User: What is the target, and where is its site?

Model: It is a helix-turn-helix transcriptional regulator from an unclassified Cenarchaeum, possibly just one domain. The site spans helices, strands and loops, mixing positive charges, polar groups and hydrophobic patches.

User: I have an 83-residue minibinder to start from.

Target: MDGLRLLRCICDEMRFGILEQLSQGEMTVGQIVQKIKRDQPLVSHHLKTLKECGIVSSESRGRHVVYRISSERLSALIVQIQEAGDEINDICDSTCCAK

Starting binder: PSEDEEAEEVIQIVADSIYDDGKEVIIKMFSELSKKMRKFTLDRLEAYSKRNIAEADKVAENPEYAYEHYGMMLNLAKELKAQ

In silico complex, binder last:
């Protein structure tokens, strides 16, 4: 997978929000739903996409399926993107970044 | 734990696993339930799935994802009840 495919996988408000939660530790779908307050079919759909991209993996532990970011490198990347976004907001203080 | 609490836990596990091709894990889980709890839980899973499908246009953030998700849960419940 090249870097552009990775960027396309994470460039979504839902998927990035899920990755932010998983950067703090592994979670079940129910735990993610509780954290981000979105309905479960939507969260489950986006988790499937993240798993297909390879940035998220899952593991059966007894009766539970637990999701995690696939590696520490990828988890650190998510944190770095968050921090870079904060830095841009500080530089782009009032008018330069339209949403 | 009460029968209601046990059934709700199983339903949540089904919901968590249904997109992940977790059908084999779900089938094993139901095989480990007592005959009484299997029937009770499958009846509730079916009802839960039907209710969420019926309400999807009104309450779901994306009705198409809800139809897919709860439809898969409903089909699995029907499949397991036929066994």

How do they meet?

Model: Every structure and outcome here is predicted; none is measured. The binder's first helix lies against target V29, G30, Q40 and R63, and its second reaches target K51 and Y67. Binder loop residue E61 meets target R38 and D39, while the fourth helix covers target P41.

User: In the first round, is D16T+E32D+E61S predicted to bind better, worse or the same as the starting design?

Model: Worse. Binder T16 lacks the aspartate's hydrogen bonds to target G30 and Q40, and D32 loses a faint contact with target R63. S61 still hydrogen-bonds to target D39 but cannot form a salt bridge with R38. New salt bridges elsewhere apparently fail to compensate.

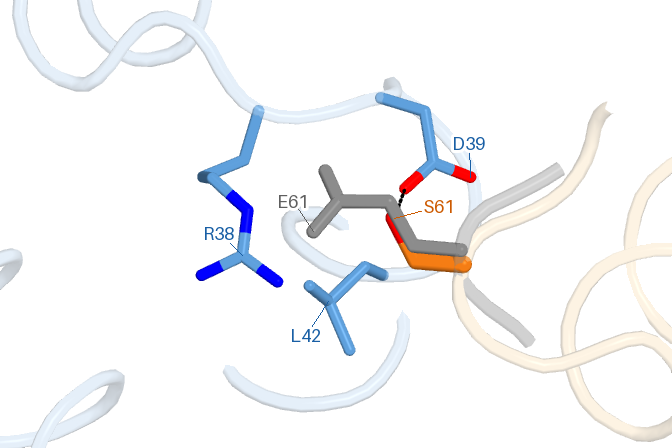
E61S beside target R38, D39 and L42, with the old side chain gray, the new one orange and target residues blue. Only one of the repeated predictions is pictured each time, with dashes for its possible hydrogen bonds; only those that persist from model to model count as bonds in the text.

User: Rate E9P+Y19F+E61R for predicted binding: helps, hurts or neutral?

Model: It hurts badly, and no reliable pose emerges. Proline may disrupt the binder's first helix, F19 removes a hydroxyl near target S44, and R61 puts positive charge where glutamate paired with target R38. Any of these could contribute.

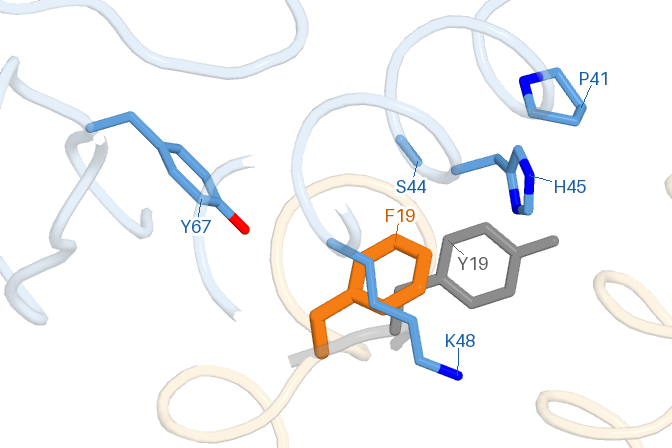
Y19F with target P41, S44, H45, K48 and Y67.

User: I need a binder at least as good as the running best. Is E9D+D16S+Y65Q expected to clear that bar?

Model: No, it falls far short. Binder position 9 has no stable contact either way. S16 loses the hydrogen bonds to target G30 and Q40, and Q65 touches only H45, where tyrosine also covered target P41 and L42. Both losses plausibly matter.

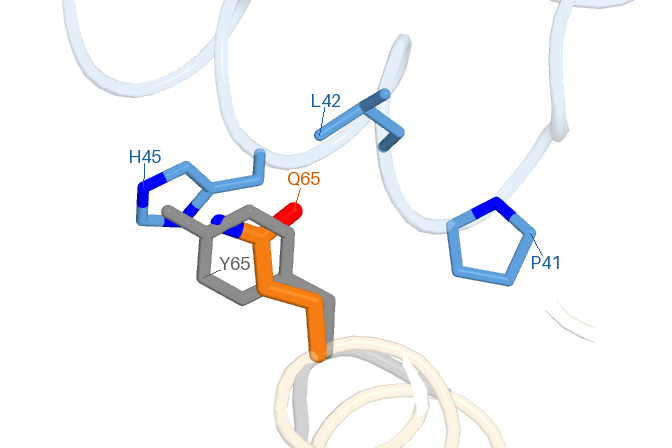
Y65Q with target P41, L42 and H45.

User: True or false: D20S+A66L would cost the binder some predicted binding.

Model: False; binding is about retained. Binder S20 gives up target K51 and Y67 and rests against V65, but binder D21 picks up the K51 salt bridge, perhaps compensating. L66 touches target P41 as alanine did. The starting design stays the running best.

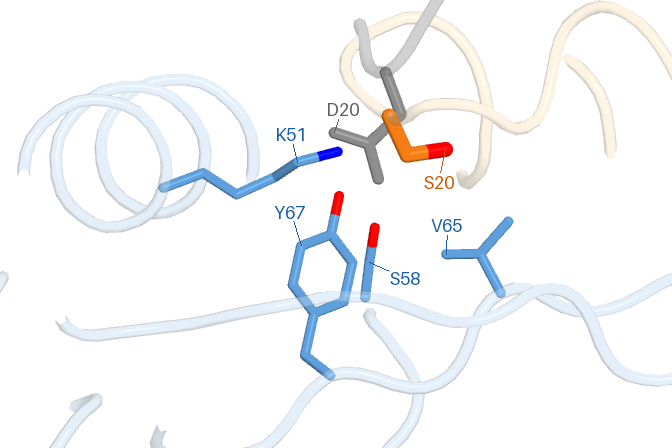
D20S with target K51, S58, V65 and Y67.

User: Would E32K+L33R be predicted to bind less well than the running best?

Model: Yes, far less well, with no dependable pose. Binder E32 only grazed target R63, and L33 had no lasting contact. Added positive charge near that arginine may be repulsive, or losing leucine may unsettle the binder's fold.

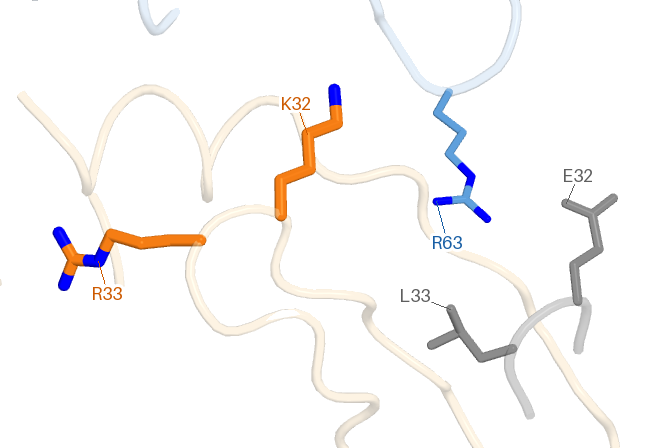
E32K+L33R laid onto the earlier design's pose, beside target R63.

User: Would you expect A15V to destabilise the complex?

Model: Yes, it is likely destabilised. Binder V15 keeps the backbone hydrogen bond to target Q40 and adds packing against it, so the contacts don't explain the loss. Valine's weaker preference for helices is one possibility.

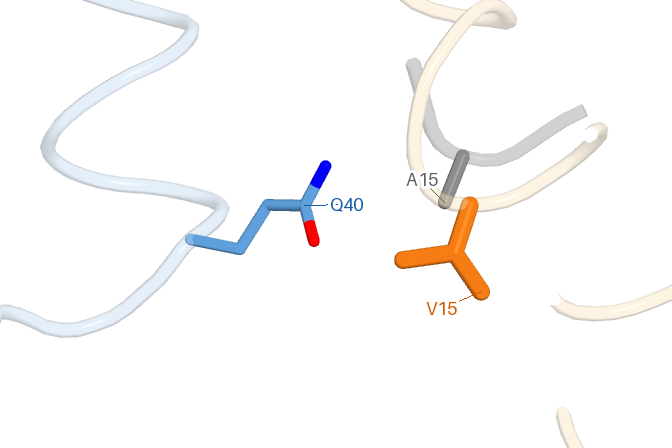
A15V beside target Q40.

User: Is D20E+V25Y+E61N predicted to be better, worse or the same?

Model: Worse. Binder E20 keeps its bonds to target K51 and Y67 and also reaches S58, while Y25 merely brushes target G62. Neutral N61 retains the backbone hydrogen bonds with target D39 but loses R38. That loss may contribute, as may the binder's lost packing on target R63 and H64.

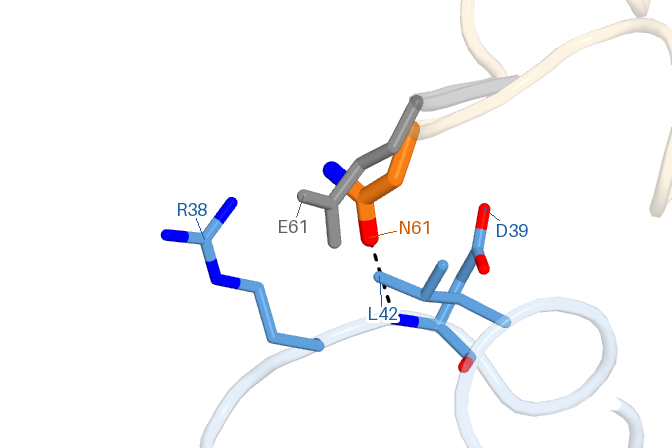
E61N with target R38, D39 and L42.

User: How does A15I+E61V rate in the predictions?

Model: It hurts greatly, leaving no trustworthy pose. Binder I15, next to target Q40, branches close to the backbone as the unfavorable valine did. V61 has no charge to offer target R38. Their effects can't be separated.

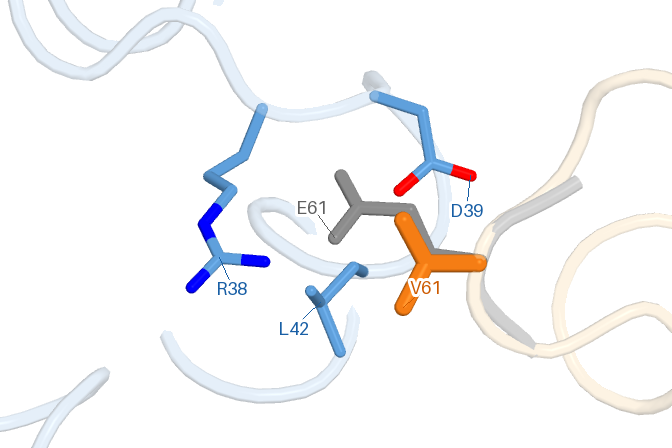
E61V with target R38, D39 and L42.

User: Is H69F+Y70K expected to at least match the running best?

Model: No, it falls well short. Binder F69 keeps histidine's contacts with target Q40 and P41 and extends to S44. K70, however, loses the tyrosine's packing on P41, and a flexible, charged chain is probably a poor partner for that proline ring.

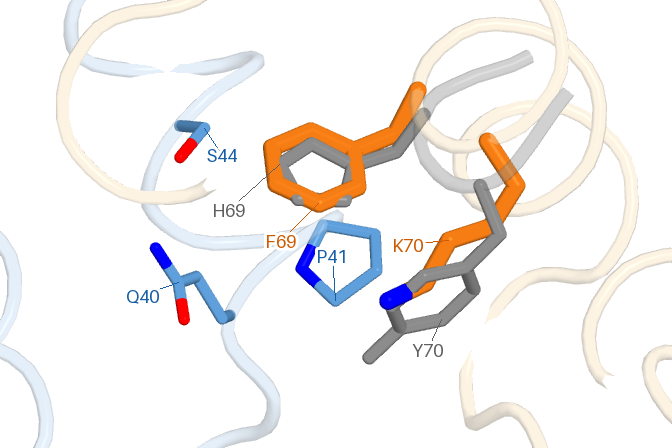
H69F+Y70K with target Q40, P41 and S44.

User: True or false: H69F alone would cost predicted binding.

Model: False; it gains binding and becomes the running best. The larger, nonpolar ring covers target Q40, P41 and now S44, probably burying that surface better. The comparison also identifies Y70K as the damaging edit in the previous round.

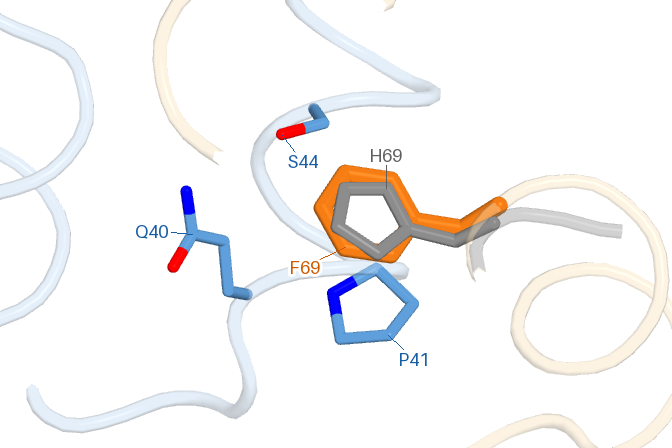
H69F with target Q40, P41 and S44.

User: With F69 carried forward, would Y19D+Y65H be expected to bind less well?

Model: Yes, less well. Binder D19 loses the tyrosine's contact with target S44. H65 preserves the hydrogen bond to target H45 and still touches P41, but no longer reaches L42. Reduced aromatic coverage of this target helix is a plausible cause.

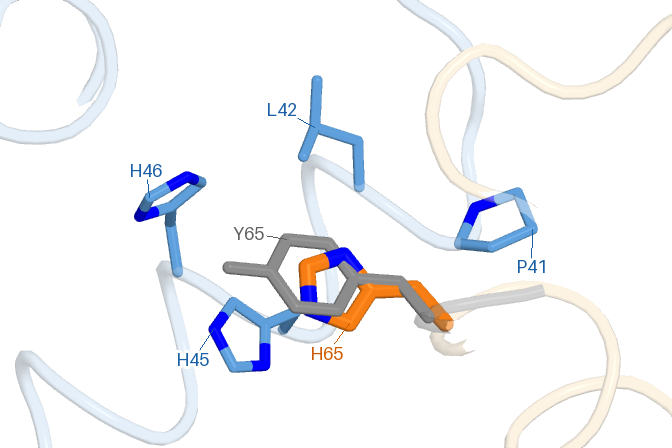
Y65H with target P41, L42, H45 and H46.

User: Would you expect Y19F+E68R to destabilise the complex?

Model: Yes, that is likely. Binder F19 broadens its contact from target S44 to H45 and K48. But binder E68 forms a salt bridge with K48 in the running best, and R68 replaces it with a like charge, only skimming H45. The reversal may outweigh the extra packing.

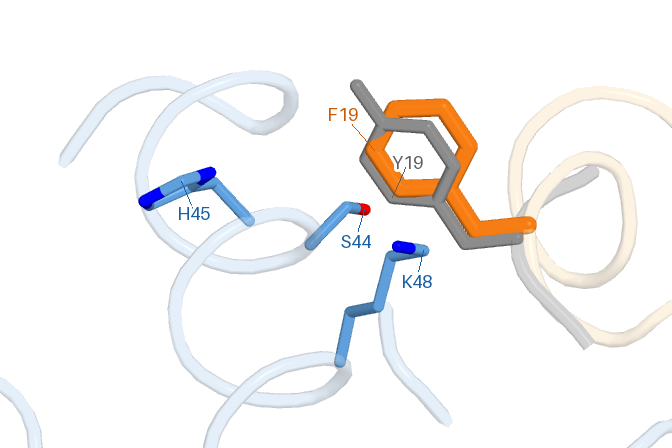
Y19F with target S44, H45 and K48.

User: Is D20E+I26L+K39L predicted to be better, worse or the same?

Model: Better, and all three edits carry forward. In the preceding best, binder D20 contacts just target V65 and Y67; the longer glutamate adds a K51 salt bridge and an S58 hydrogen bond. Binder L26 and L39 stay off the interface but could help the fold, so D20E cannot take sole credit.

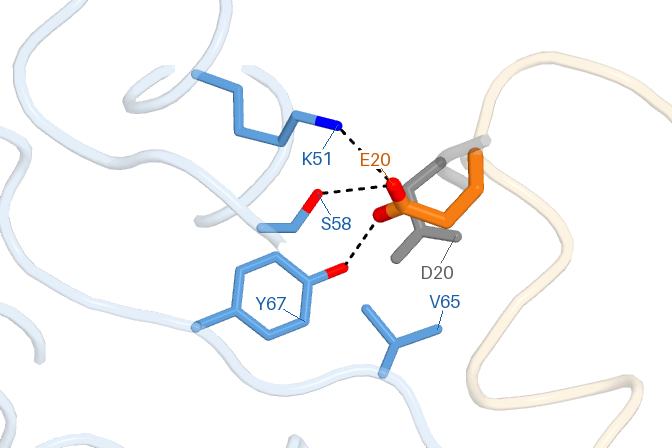
D20E with target K51, S58, V65 and Y67.

User: Rate Q12L: is it predicted to help, hurt or be neutral?

Model: It hurts severely. Binder Q12 hydrogen-bonds to target Q40, which leucine's side chain cannot do. The pose shifts, binder D16 also lets go of Q40, and binder M29 leaves target R63. The glutamine seems to help hold this arrangement together.

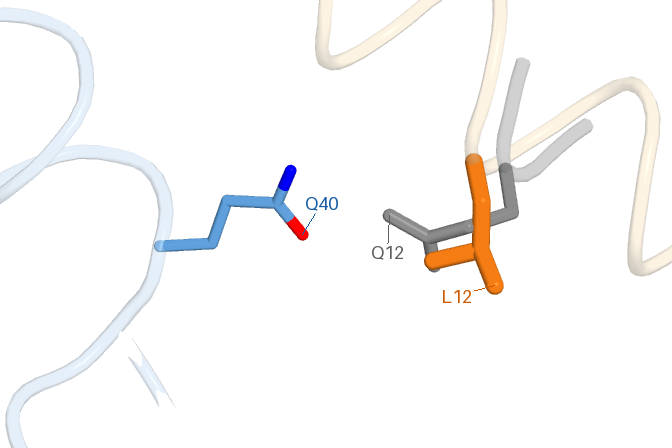
Q12L beside target Q40.

User: Is A15K+F40K+N62H expected to clear the bar set by the running best?

Model: No, it falls short. Binder K15 turns a marginal contact with target Q40 into packing and a backbone hydrogen bond, and H62 takes over target L42 from binder E61. These contacts hardly explain the loss. Binder position 40 is off the interface, where replacing phenylalanine with lysine may weaken the fold.

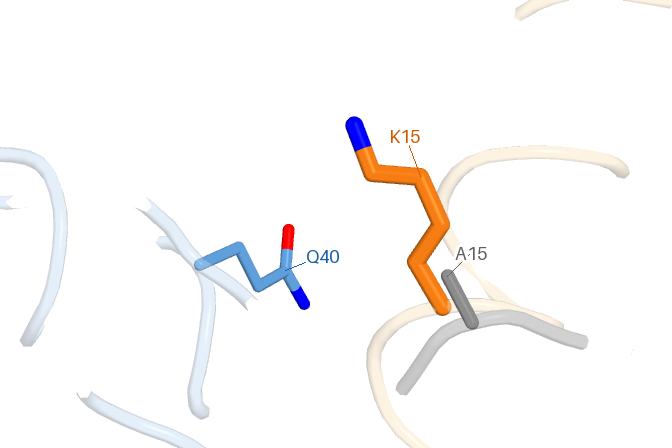
A15K beside target Q40.

User: True or false: A15K+G22A would cost predicted binding.

Model: False; it gains binding and becomes the running best. The pose shifts, and binder K15 now pairs backbone to backbone with target G30. Binder E6 and E9 engage target R63, and binder D16 hydrogen-bonds to T28, while Q12 and D16 release target Q40 and Y19 leaves target S44. Binder A22 makes no stable contact but may stiffen its helix. Neither edit is isolated.

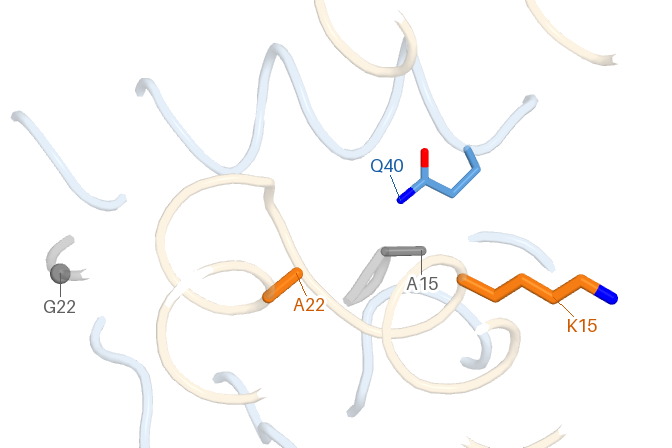
A15K+G22A beside target Q40, with the old binder laid onto the new pose.

User: Would I13Y+E61L be expected to bind less well than that design?

Model: Yes, much less well. Binder Y13 adds target H64 to its R63 contact, but L61 loses the salt bridge to target R38 and the backbone hydrogen bonds with D39. The binder's new bonds to target R63, G30 and T28 vanish too, suggesting a widely disturbed fit.

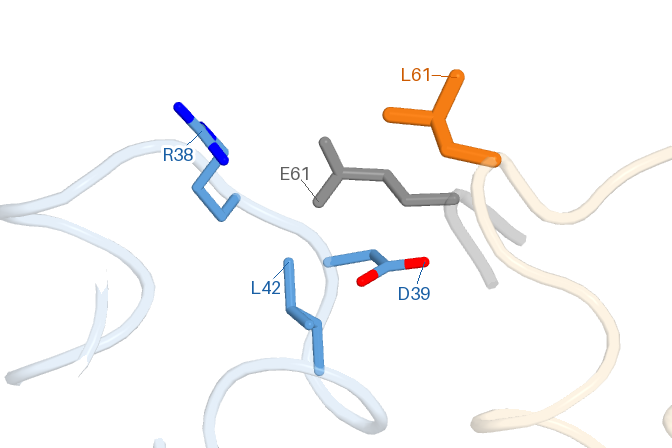
E61L with target R38, D39 and L42.

User: Would you expect E61P+F69R to destabilise the complex?

Model: Yes, probably by a large margin. Binder P61 has neither a charge for target R38 nor a backbone NH to donate, and scarcely meets D39. R69 trades the ring's packing on target Q40 for glancing contacts. Binder Y65 also loses its hydrogen bond to target H45.

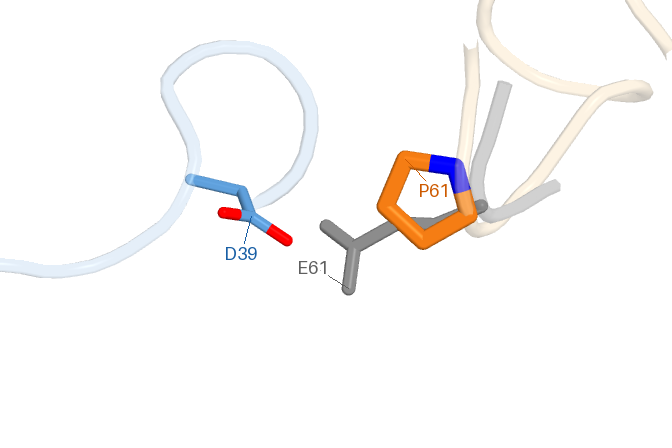
E61P beside target D39, with the old binder laid onto the new pose.

User: Is E20D+L33F+A66M predicted to be better, worse or the same?

Model: Far worse, with no credible pose. Binder E20 now forms a salt bridge with target K48, which the shorter aspartate may miss. F33 adds bulk near target R63, and M66 adds it against P41. Leucine was tolerated at 66 in an earlier variant, so size alone is an uncertain explanation.

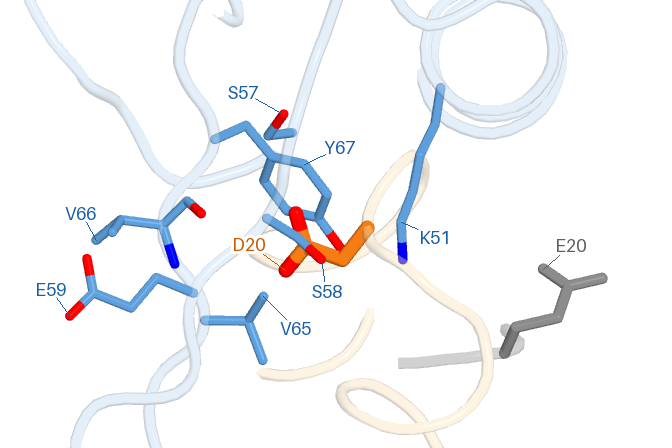
E20D laid onto the earlier design's pose, with target K51, S57, S58, E59, V65, V66 and Y67.

User: Which design is best overall?

Model: The one carrying A15K+D20E+G22A+I26L+K39L+H69F. It is predicted to bind far better than the start, with a confidently modelled interface.

Final binder: PSEDEEAEEVIQIVKDSIYEDAKEVLIKMFSELSKKMRLFTLDRLEAYSKRNIAEADKVAENPEYAYEFYGMMLNLAKELKAQ

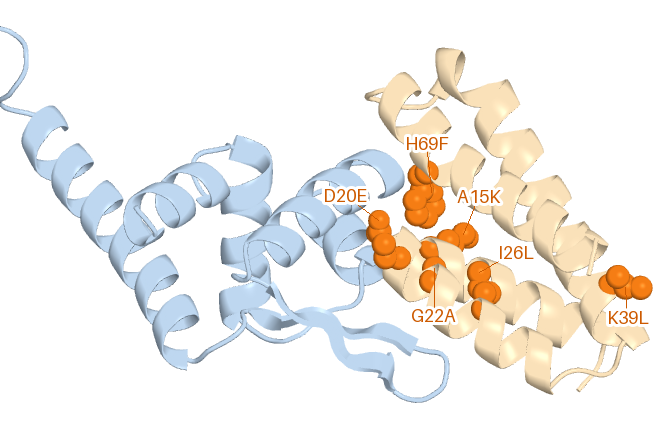
The whole final complex, with the target pale blue, the binder pale orange and side chains that differ from the start as orange spheres.

User: What does this target want from a binder?

Model: The predictions favor acidic side chains facing its positive charges. In the final model, binder E6 pairs with target R63, E20 with K48, D21 with K51 and E61 with R38. Every variant replacing E61 fares worse, though each has other edits too.

They also favor aromatic cover around target P41, supplied by binder Y65, F69 and Y70 alongside A66. The evidence is cleanest for phenylalanine over histidine at 69 and tyrosine over lysine at 70.

Between these regions, binder residues 14 to 17 hydrogen-bond to target T28, V29, G30 and Q40, largely through the backbone, with aspartate favored at 16. Hydrophobic binder I18 nestles against target S44, L47, K48 and Y67, while I13, V25 and M29 flank target R63.

The predictions argue against leucine at binder position 12, valine or isoleucine at 15, and shrinking Y65. With less certainty, they disfavor positive charges placed next to the target's own. Extra contacts alone don't guarantee better predicted binding, and edits that shift the pose can change which residues carry the interface.